Fitting a minibinder to a HEPN domain-containing protein

How can a small protein cover a surface that is oily in some places and charged in others? This site on a HEPN domain-containing protein presents leucines, methionines and aromatic rings alongside acidic, basic and polar groups. Burying nonpolar surface is generally favorable, but a polar group that loses its water needs a new partner. Here a helical minibinder of 72 residues has to meet both demands. Every structure and every effect on binding below is computed rather than measured.

Target sequence: MSIDPTIILIKRAELIKSIAEQHKNNSLYFLDGAKTMLNSNTPLLAVLLGYFAMEHKANQLLALNGYKVESHICTQLGLSRLLKKKELARKISEVFQERQTIGYRMFLKQSEEEQRHAKKIIEENIIPFIQEIDALIKLETMKL

Starting binder sequence: DRQLRRQAREIVRFLRRQLARLDPRFGELADRILRELLAIIESPDFTPARFIRAVTASIQELNEAIDRAARQ

The two are predicted to dock like this:
Amino acid sequence: MSIDPTIILIKRAELIKSIAEQHKNNSLYFLDGAKTMLNSNTPLLAVLLGYFAMEHKANQLLALNGYKVESHICTQLGLSRLLKKKELARKISEVFQERQTIGYRMFLKQSEEEQRHAKKIIEENIIPFIQEIDALIKLETMKL
Amino acid sequence: DRQLRRQAREIVRFLRRQLARLDPRFGELADRILRELLAIIESPDFTPARFIRAVTASIQELNEAIDRAARQ
């Protein structure tokens, strides 16, 4: 990996809400796309879209804590080192690795096993990760 | 947004690899799909919602073309 990670401190409070809302919306767009692709029998693409939904959801949490990130490495470091959420960092890294092991498969003639595998990743890894972060955000909002 | 365009370009790279495995009879359709998706990425009106809708429509169109050819 030749790109140095960059995490930017968001100094203006009004920008925190705007950046977090953008990530929230992008997470929803990518997750909806992942579900659509899974239903259209394109499970490998669904996993890629689902991973981007996770990345944006994590970046929403980071933005609410004052940190702007734009890459997986920065997202992982932000979760693990800045927010002390090592388990969240592990979970997103596991799906990142699944994304990278999606090889050159027959994209338009995929087996039922590949469909089930993609559905499992989306339902057991991606959606619960997003729900866990939504719960953390709800708790932080209730304290304010 | 730089991150969003980077992510969309990654999707196009994934699709290019997959579409390269198709029967050459679908080559012109595959090339058009890739060009249209890249044009959306470079558009000042780019949004992830618009891009994902275009990807979905493109995959559906390609599947229909493959199904039609299989019936001939």
């Amino acid at each position: 990996m030749s790109i140095d990670p960059t995490i930017i401190l968001i100094k203006r409070a009004e920008l925190i809400k705007s950046i977090a809302e953008q990530h929230k919306n992008n997470s929803l767009y990518f997750l909806d796309g992942a579900k659509t692709m899974l239903n259209s029998n394109t499970p490998l693409l669904a996993v890629l879209l689902g991973y981007f939904a996770m990345e944006h959801k994590a970046n929403q949490l980071l933005a609410l804590n004052g940190y702007k990130v734009e890459s997986h490495i920065c997202t992982q470091l932000g979760l693990s080192r800045l927010l002390k959420k090592k388990e969240l960092a592990r979970k997103i890294s596991e799906v990142f690795q699944e994304r990278q092991t999606i090889g050159y498969r027959m994209f338009l003639k995929q087996s039922e096993e590949e469909q089930r595998h993609a559905k499992k990743i989306i339902e057991e890894n991606i959606i619960p990760f997003i729900q866990e972060i939504d719960a953390l955000i709800k708790l932080e909002t209730m304290k304010l | 947004d730089r991150q969003l365009r980077r992510q969309a370009r990654e999707i196009v790279r994934f699709l290019r690899r997959q579409l390269a495995r198709l029967d050459p009879r679908f080559g012109e359709l595959a090339d058009r799909i890739l060009r249209e998706l890249l044009a959306i990425i470079e558009s000042p009106d780019f949004t992830p919602a618009r891009f994902i809708r275009a990807v979905t429509a493109s995959i559906q169109e390609l599947n229909e073309a493959i199904d039609r050819a299989a019936r001939q």

Each mutant is made from the best design so far, called the parent sequence, and is compared with it. Edits are carried forward only when the prediction improves.

Binder Arg17, in the first helix, has no lasting contact with the target. Does R17A make the binder stick better? No, predicted binding stays roughly where it was, and the parent sequence is unchanged. Alanine finds no partner either, which suggests that this side chain contributes little to the interface.

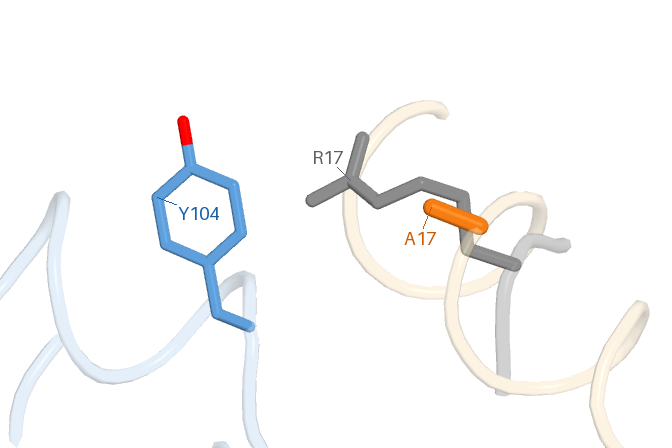
R17A is shown with target Tyr104, with the old side chain in gray, the new one in orange and target residues in blue, as in all the close-ups. Only one of the repeated predictions is pictured each time, with dashes for its possible hydrogen bonds; the description keeps to bonds found in a majority of the models.

Binder Leu4, in the first helix, rests against target Asn26 and Phe30, while Thr56, in the third, meets target Met37. Does L4P+T56H undermine what the parent sequence already does well? No, it is predicted to build on it, and both edits are kept. Pro4 only grazes target Asn26 and His56, but the binder's new His56 lies against target Thr36 and Met37 and hydrogen bonds to Ser40. Binder Gln3 also gains a hydrogen bond to target Glu55. Histidine's longer reach may help, and proline is often tolerated in a helix's first turn, but neither edit can be credited alone.

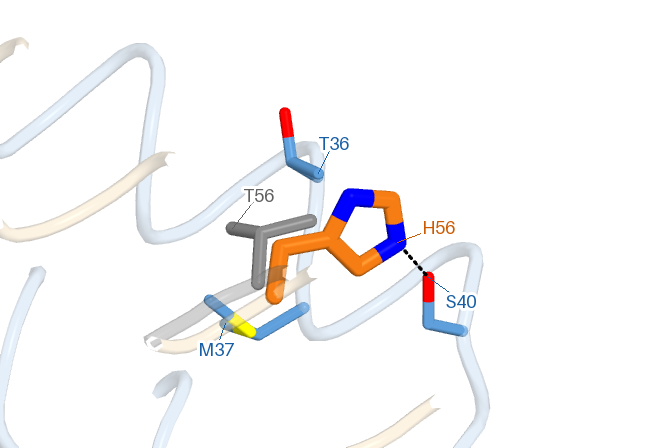
T56H is shown with target Thr36, Met37 and Ser40.

Binder Glu10, in the first helix, touches target Phe52 and forms a salt bridge with target Arg99. Could E10N weaken the interaction? That is unlikely, as modelled binding stays similar, and Glu10 is retained. Asn10 loses the bridge and only brushes the ring, and binder Gln3 loses its bond to target Glu55. The salt bridge may be worth little overall because its charges must shed water to pair.

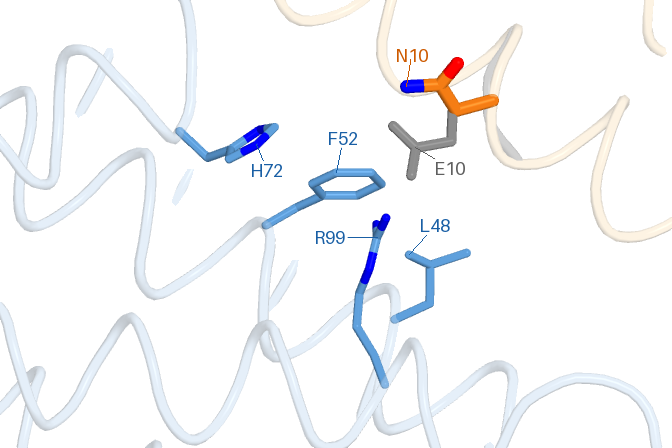
E10N is shown with target Leu48, Phe52, His72 and Arg99.

Next along the helix, binder Ile11 nestles among target Leu48, Leu49 and Phe52. Does I11L give a better grip? No, the computed binding is about the same, so isoleucine stays. Leu11 keeps both leucine contacts and trades target Phe52 for Leu45, while binder Arg2 gains a salt bridge with target Glu70. This oily patch seems to accept either shape of a similarly sized hydrocarbon.

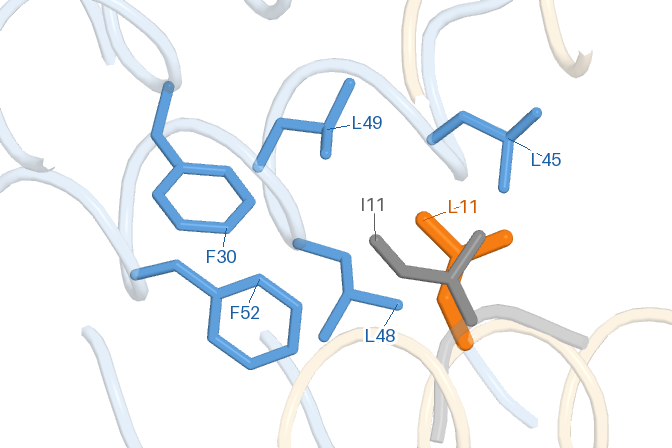
I11L is shown among target Phe30, Leu45, Leu48, Leu49 and Phe52.

In the binder's third helix, Ile52 presses against target Phe30. Does I52Y undercut the parent sequence? Yes, predicted binding is far worse, and the edit is dropped. Tyr52 lies against target Asp32 and Gly33 instead, with a hydrogen bond to Asp32. Binder Leu15 and Leu19 lose touch with target Phe107, as does binder Val55 with target Met37. The larger ring probably fits poorly here, disturbing more nonpolar packing than its hydrogen bond repays.

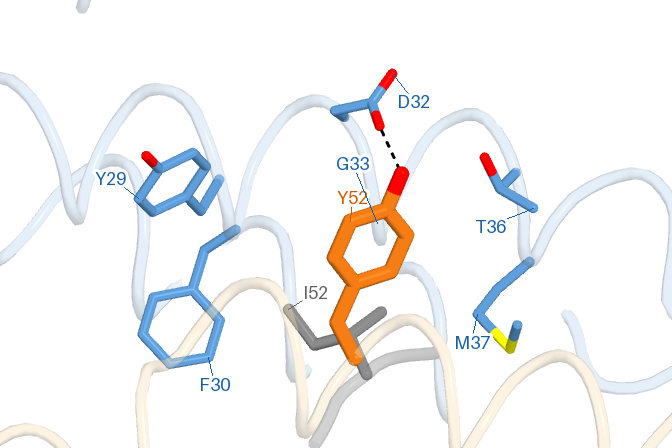
I52Y is shown with target Phe30, Asp32, Gly33 and Met37.

Near the start of the first helix, binder Gln3 hydrogen bonds to target Glu55 and leans on target His56. Could Q3E loosen the interaction? Yes, it is predicted to weaken it, so glutamine stays. Glu3 still meets that histidine and bonds to target Asn59, but it brings a negative charge close to Glu55. Since glutamine and glutamate are nearly the same shape, repulsion is the likely cause.

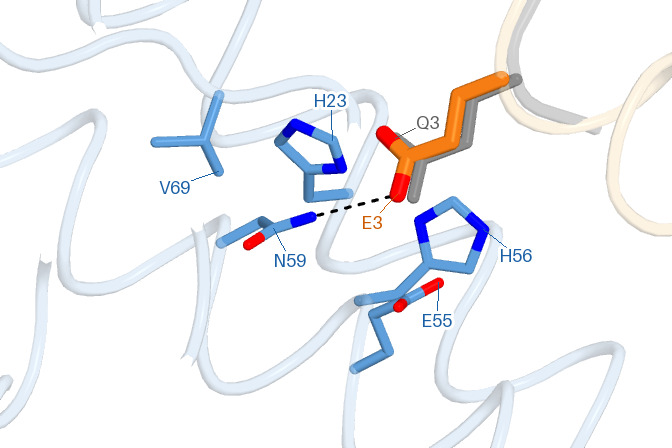
Q3E is shown with target Glu55, His56 and Asn59.

At the other end of that helix, binder Arg21 lies along target Tyr104 and Arg105 and hydrogen bonds to the backbone of Tyr104. Does R21F help the binder hold on? No, expected binding stays about level, and the edit is not kept. Phe21 settles against target Met106 and Phe107, while binder Leu19 and Ile59 lose contact with Phe107. One set of contacts appears to replace another of similar value.

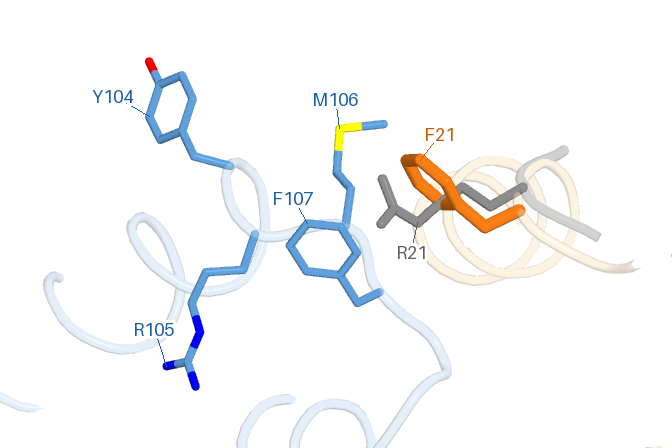
R21F is shown with target Tyr104, Arg105, Met106 and Phe107.

Binder Ile52 still sits against target Phe30. Does I52D undermine the existing fit? Yes, the prediction is far worse, and isoleucine remains. The mutant cannot be placed reliably on the target, so there are no new contacts to read. A plausible explanation is that aspartate removes a nonpolar contact and puts a charge where water has little access.

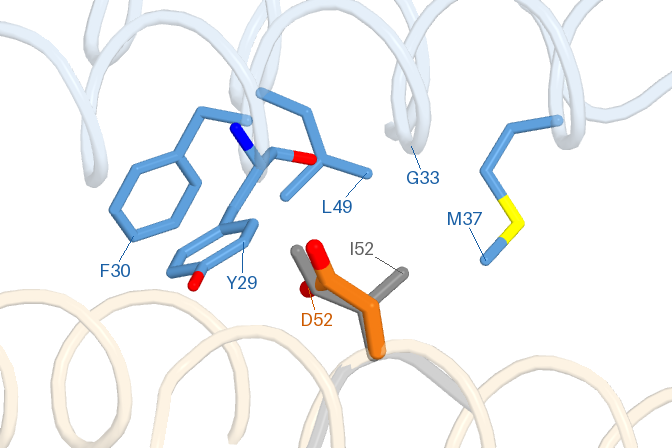
I52D, laid onto the parent's pose, is shown with target Tyr29, Phe30, Gly33, Met37 and Leu49.

Binder Pro4 makes only glancing contact with target Asn26 and His56. Could P4G weaken the interaction? Yes, modelled binding is worse, and proline stays. Gly4 has no stable contact with the target, and binder Pro48 parts from target Tyr29. The light contacts of Pro4 explain little, so the cost may come from glycine's flexibility, which tends to fray a helix.

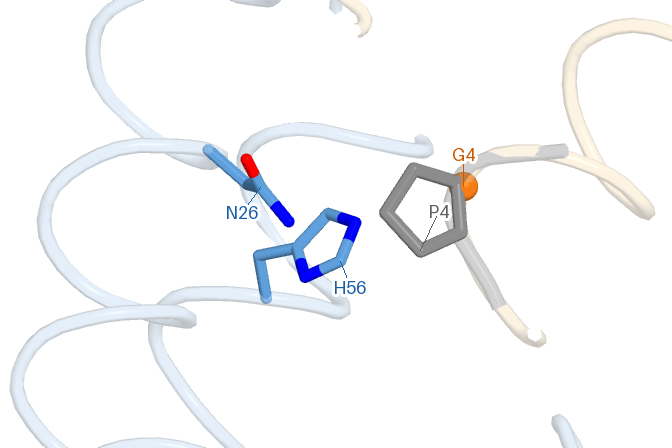
P4G is shown with target Asn26 and His56.

In the first helix, binder Gln7 fits among target Phe30, Phe52 and His56 and hydrogen bonds to Glu55 and His56. Farther along, binder Gln18 touches target Tyr104 and Phe107. Does Q7Y+Q18M make the binder stick better? No, it makes predicted binding far worse, and both edits are discarded. The binder shifts on the target, leaving Tyr7 against Phe30 and Met18 against Met106, and binder Gln3 loses its hold on target Glu55 and His56. Tyrosine may be unable to reproduce glutamine's hydrogen bonds in this space, though the pair does not reveal which edit is responsible.

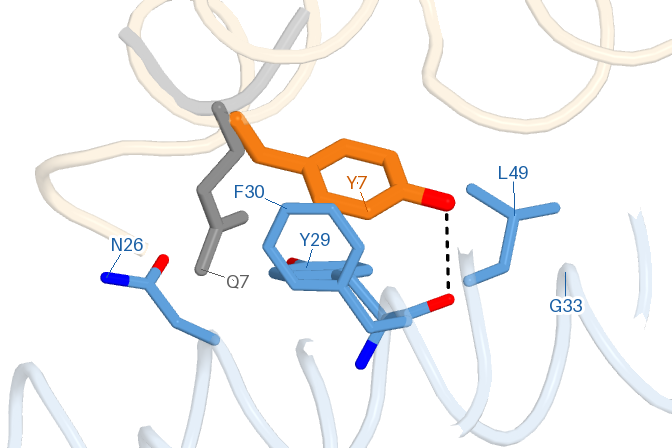
Q7Y is shown with target Asn26, Tyr29, Phe30, Gly33 and Leu49, with the parent binder laid onto the mutant's pose.

Binder Leu62, in the third helix, contacts Phe107 and Leu108 in a target loop. Does L62S erode what the parent sequence achieves? No, it keeps pace in the prediction, though it is not adopted. Ser62 makes no persistent contact, while binder Gln18 gains a hydrogen bond to the backbone of target Phe107. That bond may offset the loss, or the leucine may simply contribute little.

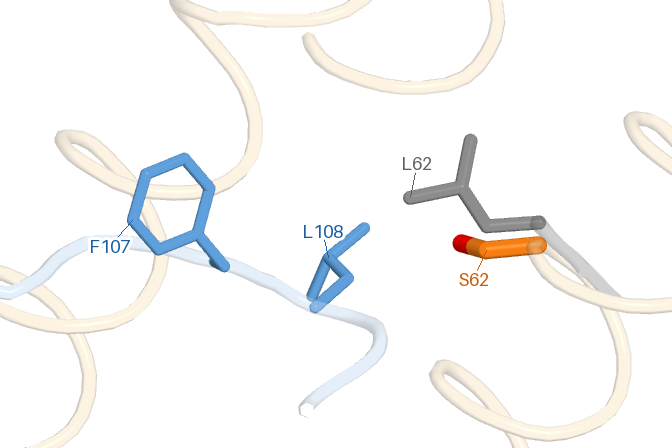
L62S is shown with target Phe107 and Leu108.

The neighboring binder residue, Asn63, just reaches target Leu108. Could N63K weaken the interaction? That is unlikely, as it is predicted to strengthen it, and the edit joins the parent sequence. Lys63 hydrogen bonds to the backbone of target Ser40 and Asn41, and binder Gln18 bonds to the backbone of target Phe107. Lysine's length probably lets its amino group reach carbonyl oxygens left available where a target helix gives way to a loop.

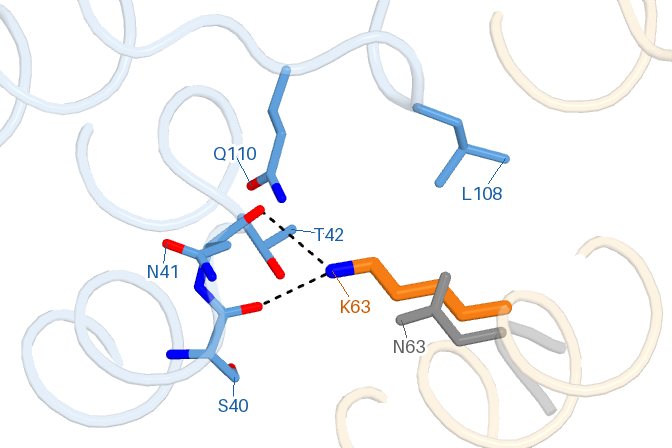
N63K is shown with target Ser40, Asn41, Thr42 and Leu108.

Binder Gln7 combines contact with target Phe30, Phe52 and His56 with hydrogen bonds to Glu55 and His56. Does Q7I tighten the binder's hold? No, computed binding is far worse, and glutamine stays. Ile7 touches the same rings, but its side chain cannot form hydrogen bonds, and binder Gln18 also loses its bond to target Phe107. This suggests that covering the rings is not enough when the polar groups beside them are left without a partner.

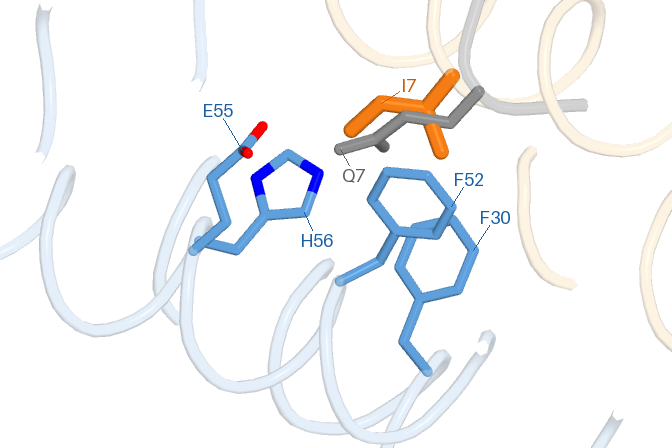
Q7I is shown with target Phe30, Phe52, Glu55 and His56.

Binder Ala49 sits at the start of the third helix, against target Tyr29. Does A49P undermine the parent sequence? No, it improves on it in the prediction, and the edit is carried forward. Pro49 meets the same tyrosine, and binder Pro4 now rests against target His56. The contacts change too little to explain the gain clearly. Proline may steady the helix's first turn while offering its ring to the aromatic side chain.

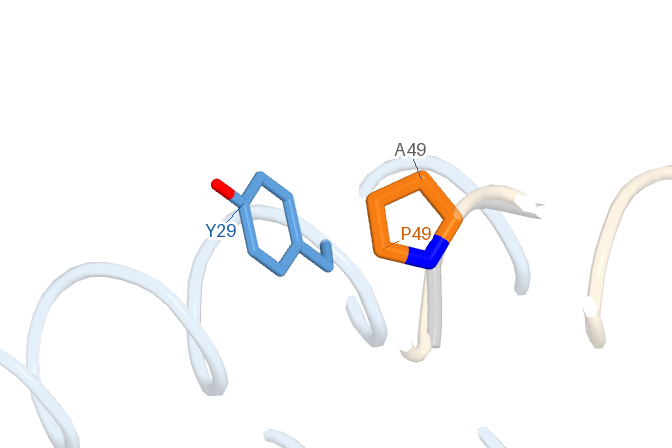
A49P is shown with target Tyr29.

Binder Arg21 now touches target Met106, and binder Ile52 remains on target Phe30. Could R21V+I52M weaken the interaction? Yes, the predicted loss is large, and neither edit is kept. Val21 still meets Met106, and Met52 reaches target Leu49 as well as Phe30. However, binder Ile11 separates from target Leu48, and binder Pro48 from target Phe30. The earlier sensitivity of position 52 makes the longer, more flexible methionine a suspect, but valine, which is less suited to helices, could also contribute.

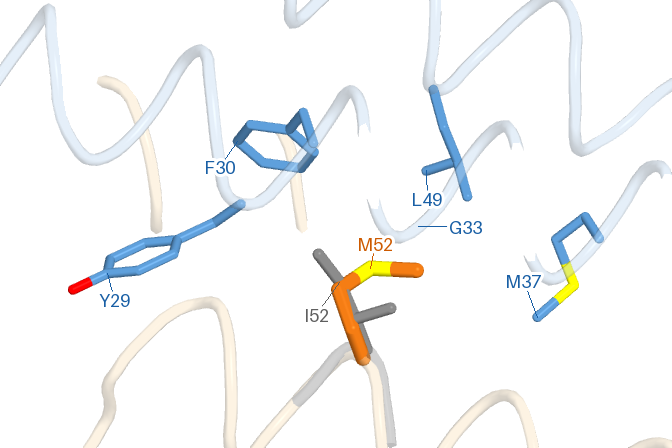
I52M is shown with target Tyr29, Phe30, Gly33, Met37 and Leu49.

The amide of binder Gln7 still links target Glu55 and His56, beside Phe30 and Phe52. Does Q7V make the binder stick better? No, it is expected to bind far worse, and the edit is dropped. No dependable arrangement of the complex emerges. Valine is shorter than glutamine and, like isoleucine, has no polar tip, so it probably leaves the same target groups unsatisfied.

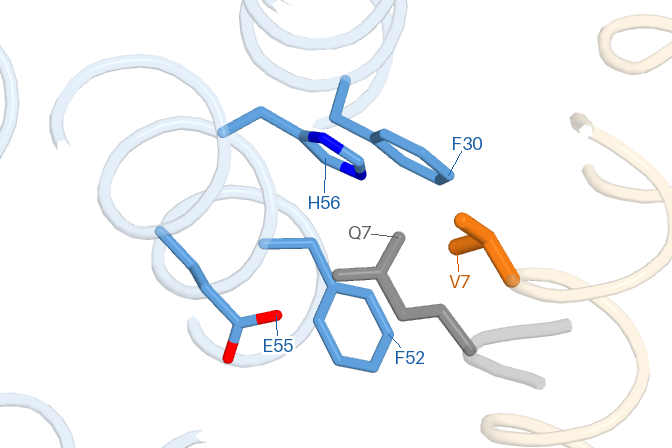
Q7V is shown with target Phe30, Phe52, Glu55 and His56.

Binder Pro48, at the head of the third helix, lies against target Tyr29 and Phe30. Does P48A compromise that fit? No, modelled binding keeps pace, and the parent sequence stands. Ala48 touches both rings too, suggesting that a small nonpolar side chain is sufficient here.

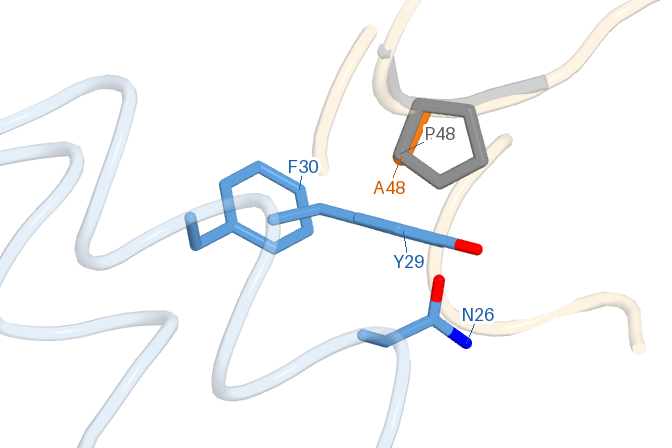
P48A is shown with target Asn26, Tyr29 and Phe30.

Binder Leu22, in the loop after the first helix, touches target Leu108, while binder Pro48 rests on target Tyr29 and Phe30. Could L22Y+P48Y weaken the interaction? Yes, it is predicted to weaken it greatly, and both edits are set aside. The binder's position becomes too uncertain to assign contacts. Either tyrosine could crowd its surroundings, and their effects cannot be separated.

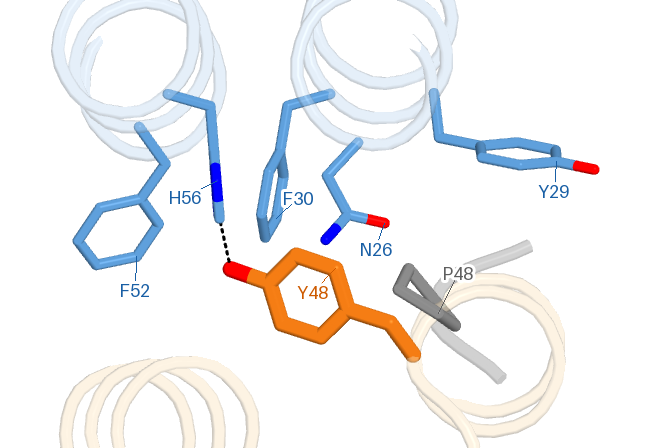
P48Y is shown with target Asn26, Tyr29, Phe30, Phe52 and His56.

Binder Arg21 contacts target Met106, and binder Ile59, in the third helix, meets target Thr42 and Phe107. Does R21D+I59F improve the grip? No, it makes predicted binding worse, so neither edit is retained. Asp21 scarcely reaches Met106, while Phe59 keeps the old contacts and adds target Leu45 and Leu108. Binder His56 regains a bond to target Ser40, but binder Lys63 loses its bonds to target Thr42 and the Asn41 backbone. The larger ring may displace the lysine, although the aspartate may carry its own cost.

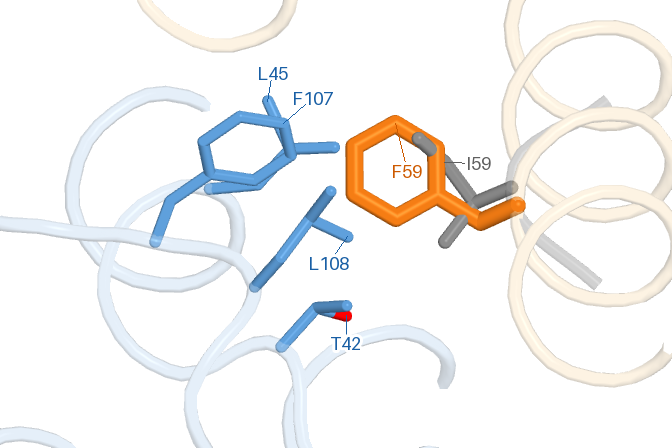
I59F is shown with target Thr42, Leu45, Phe107 and Leu108.

The best design overall carries L4P+A49P+T56H+N63K. It is predicted to bind far better than the starting design, and its interface is modelled with confidence.

Final binder sequence: DRQPRRQAREIVRFLRRQLARLDPRFGELADRILRELLAIIESPDFTPPRFIRAVHASIQELKEAIDRAARQ

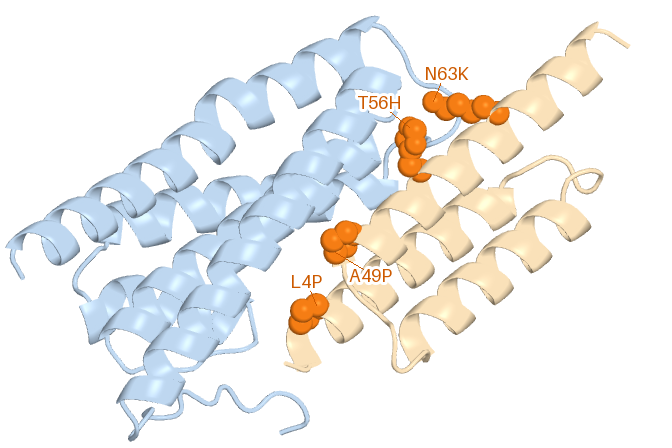
The final complex is shown with the target in pale blue, the binder in pale orange and the side chains of L4P+A49P+T56H+N63K as orange spheres.

What does this target want from a binder? The predictions most clearly favor keeping binder Gln7 and Ile52. Glutamine lies against the target's rings while hydrogen bonding to its Glu55 and His56, and isoleucine offers a compact nonpolar surface to target Phe30. Every mutant that alters either position has far worse predicted binding, including those with no other edit. At binder position 3, also beside target Glu55, a neutral amide is favored over an acid.

The predictions also favor lysine at binder position 63, reaching the target backbone at Ser40 and Asn41, and proline near the helix starts, over glycine at position 4 and alanine at position 49. Binder His56 is supported only as part of a pair with Pro4. Binder Ile11 and Phe14 cover the target's leucine patch, where leucine serves about as well at position 11 and Phe14 is untested. Proline or alanine suits binder position 48, and positions 10, 17, 21 and 62 tolerate the single edits tried.

The changes to avoid, according to these predictions, are a negative charge beside target Glu55, a purely nonpolar side chain at binder position 7, and a charge or bulky ring at binder position 52. Added contact at one position is favored only if it outweighs what it disturbs across the rest of the interface.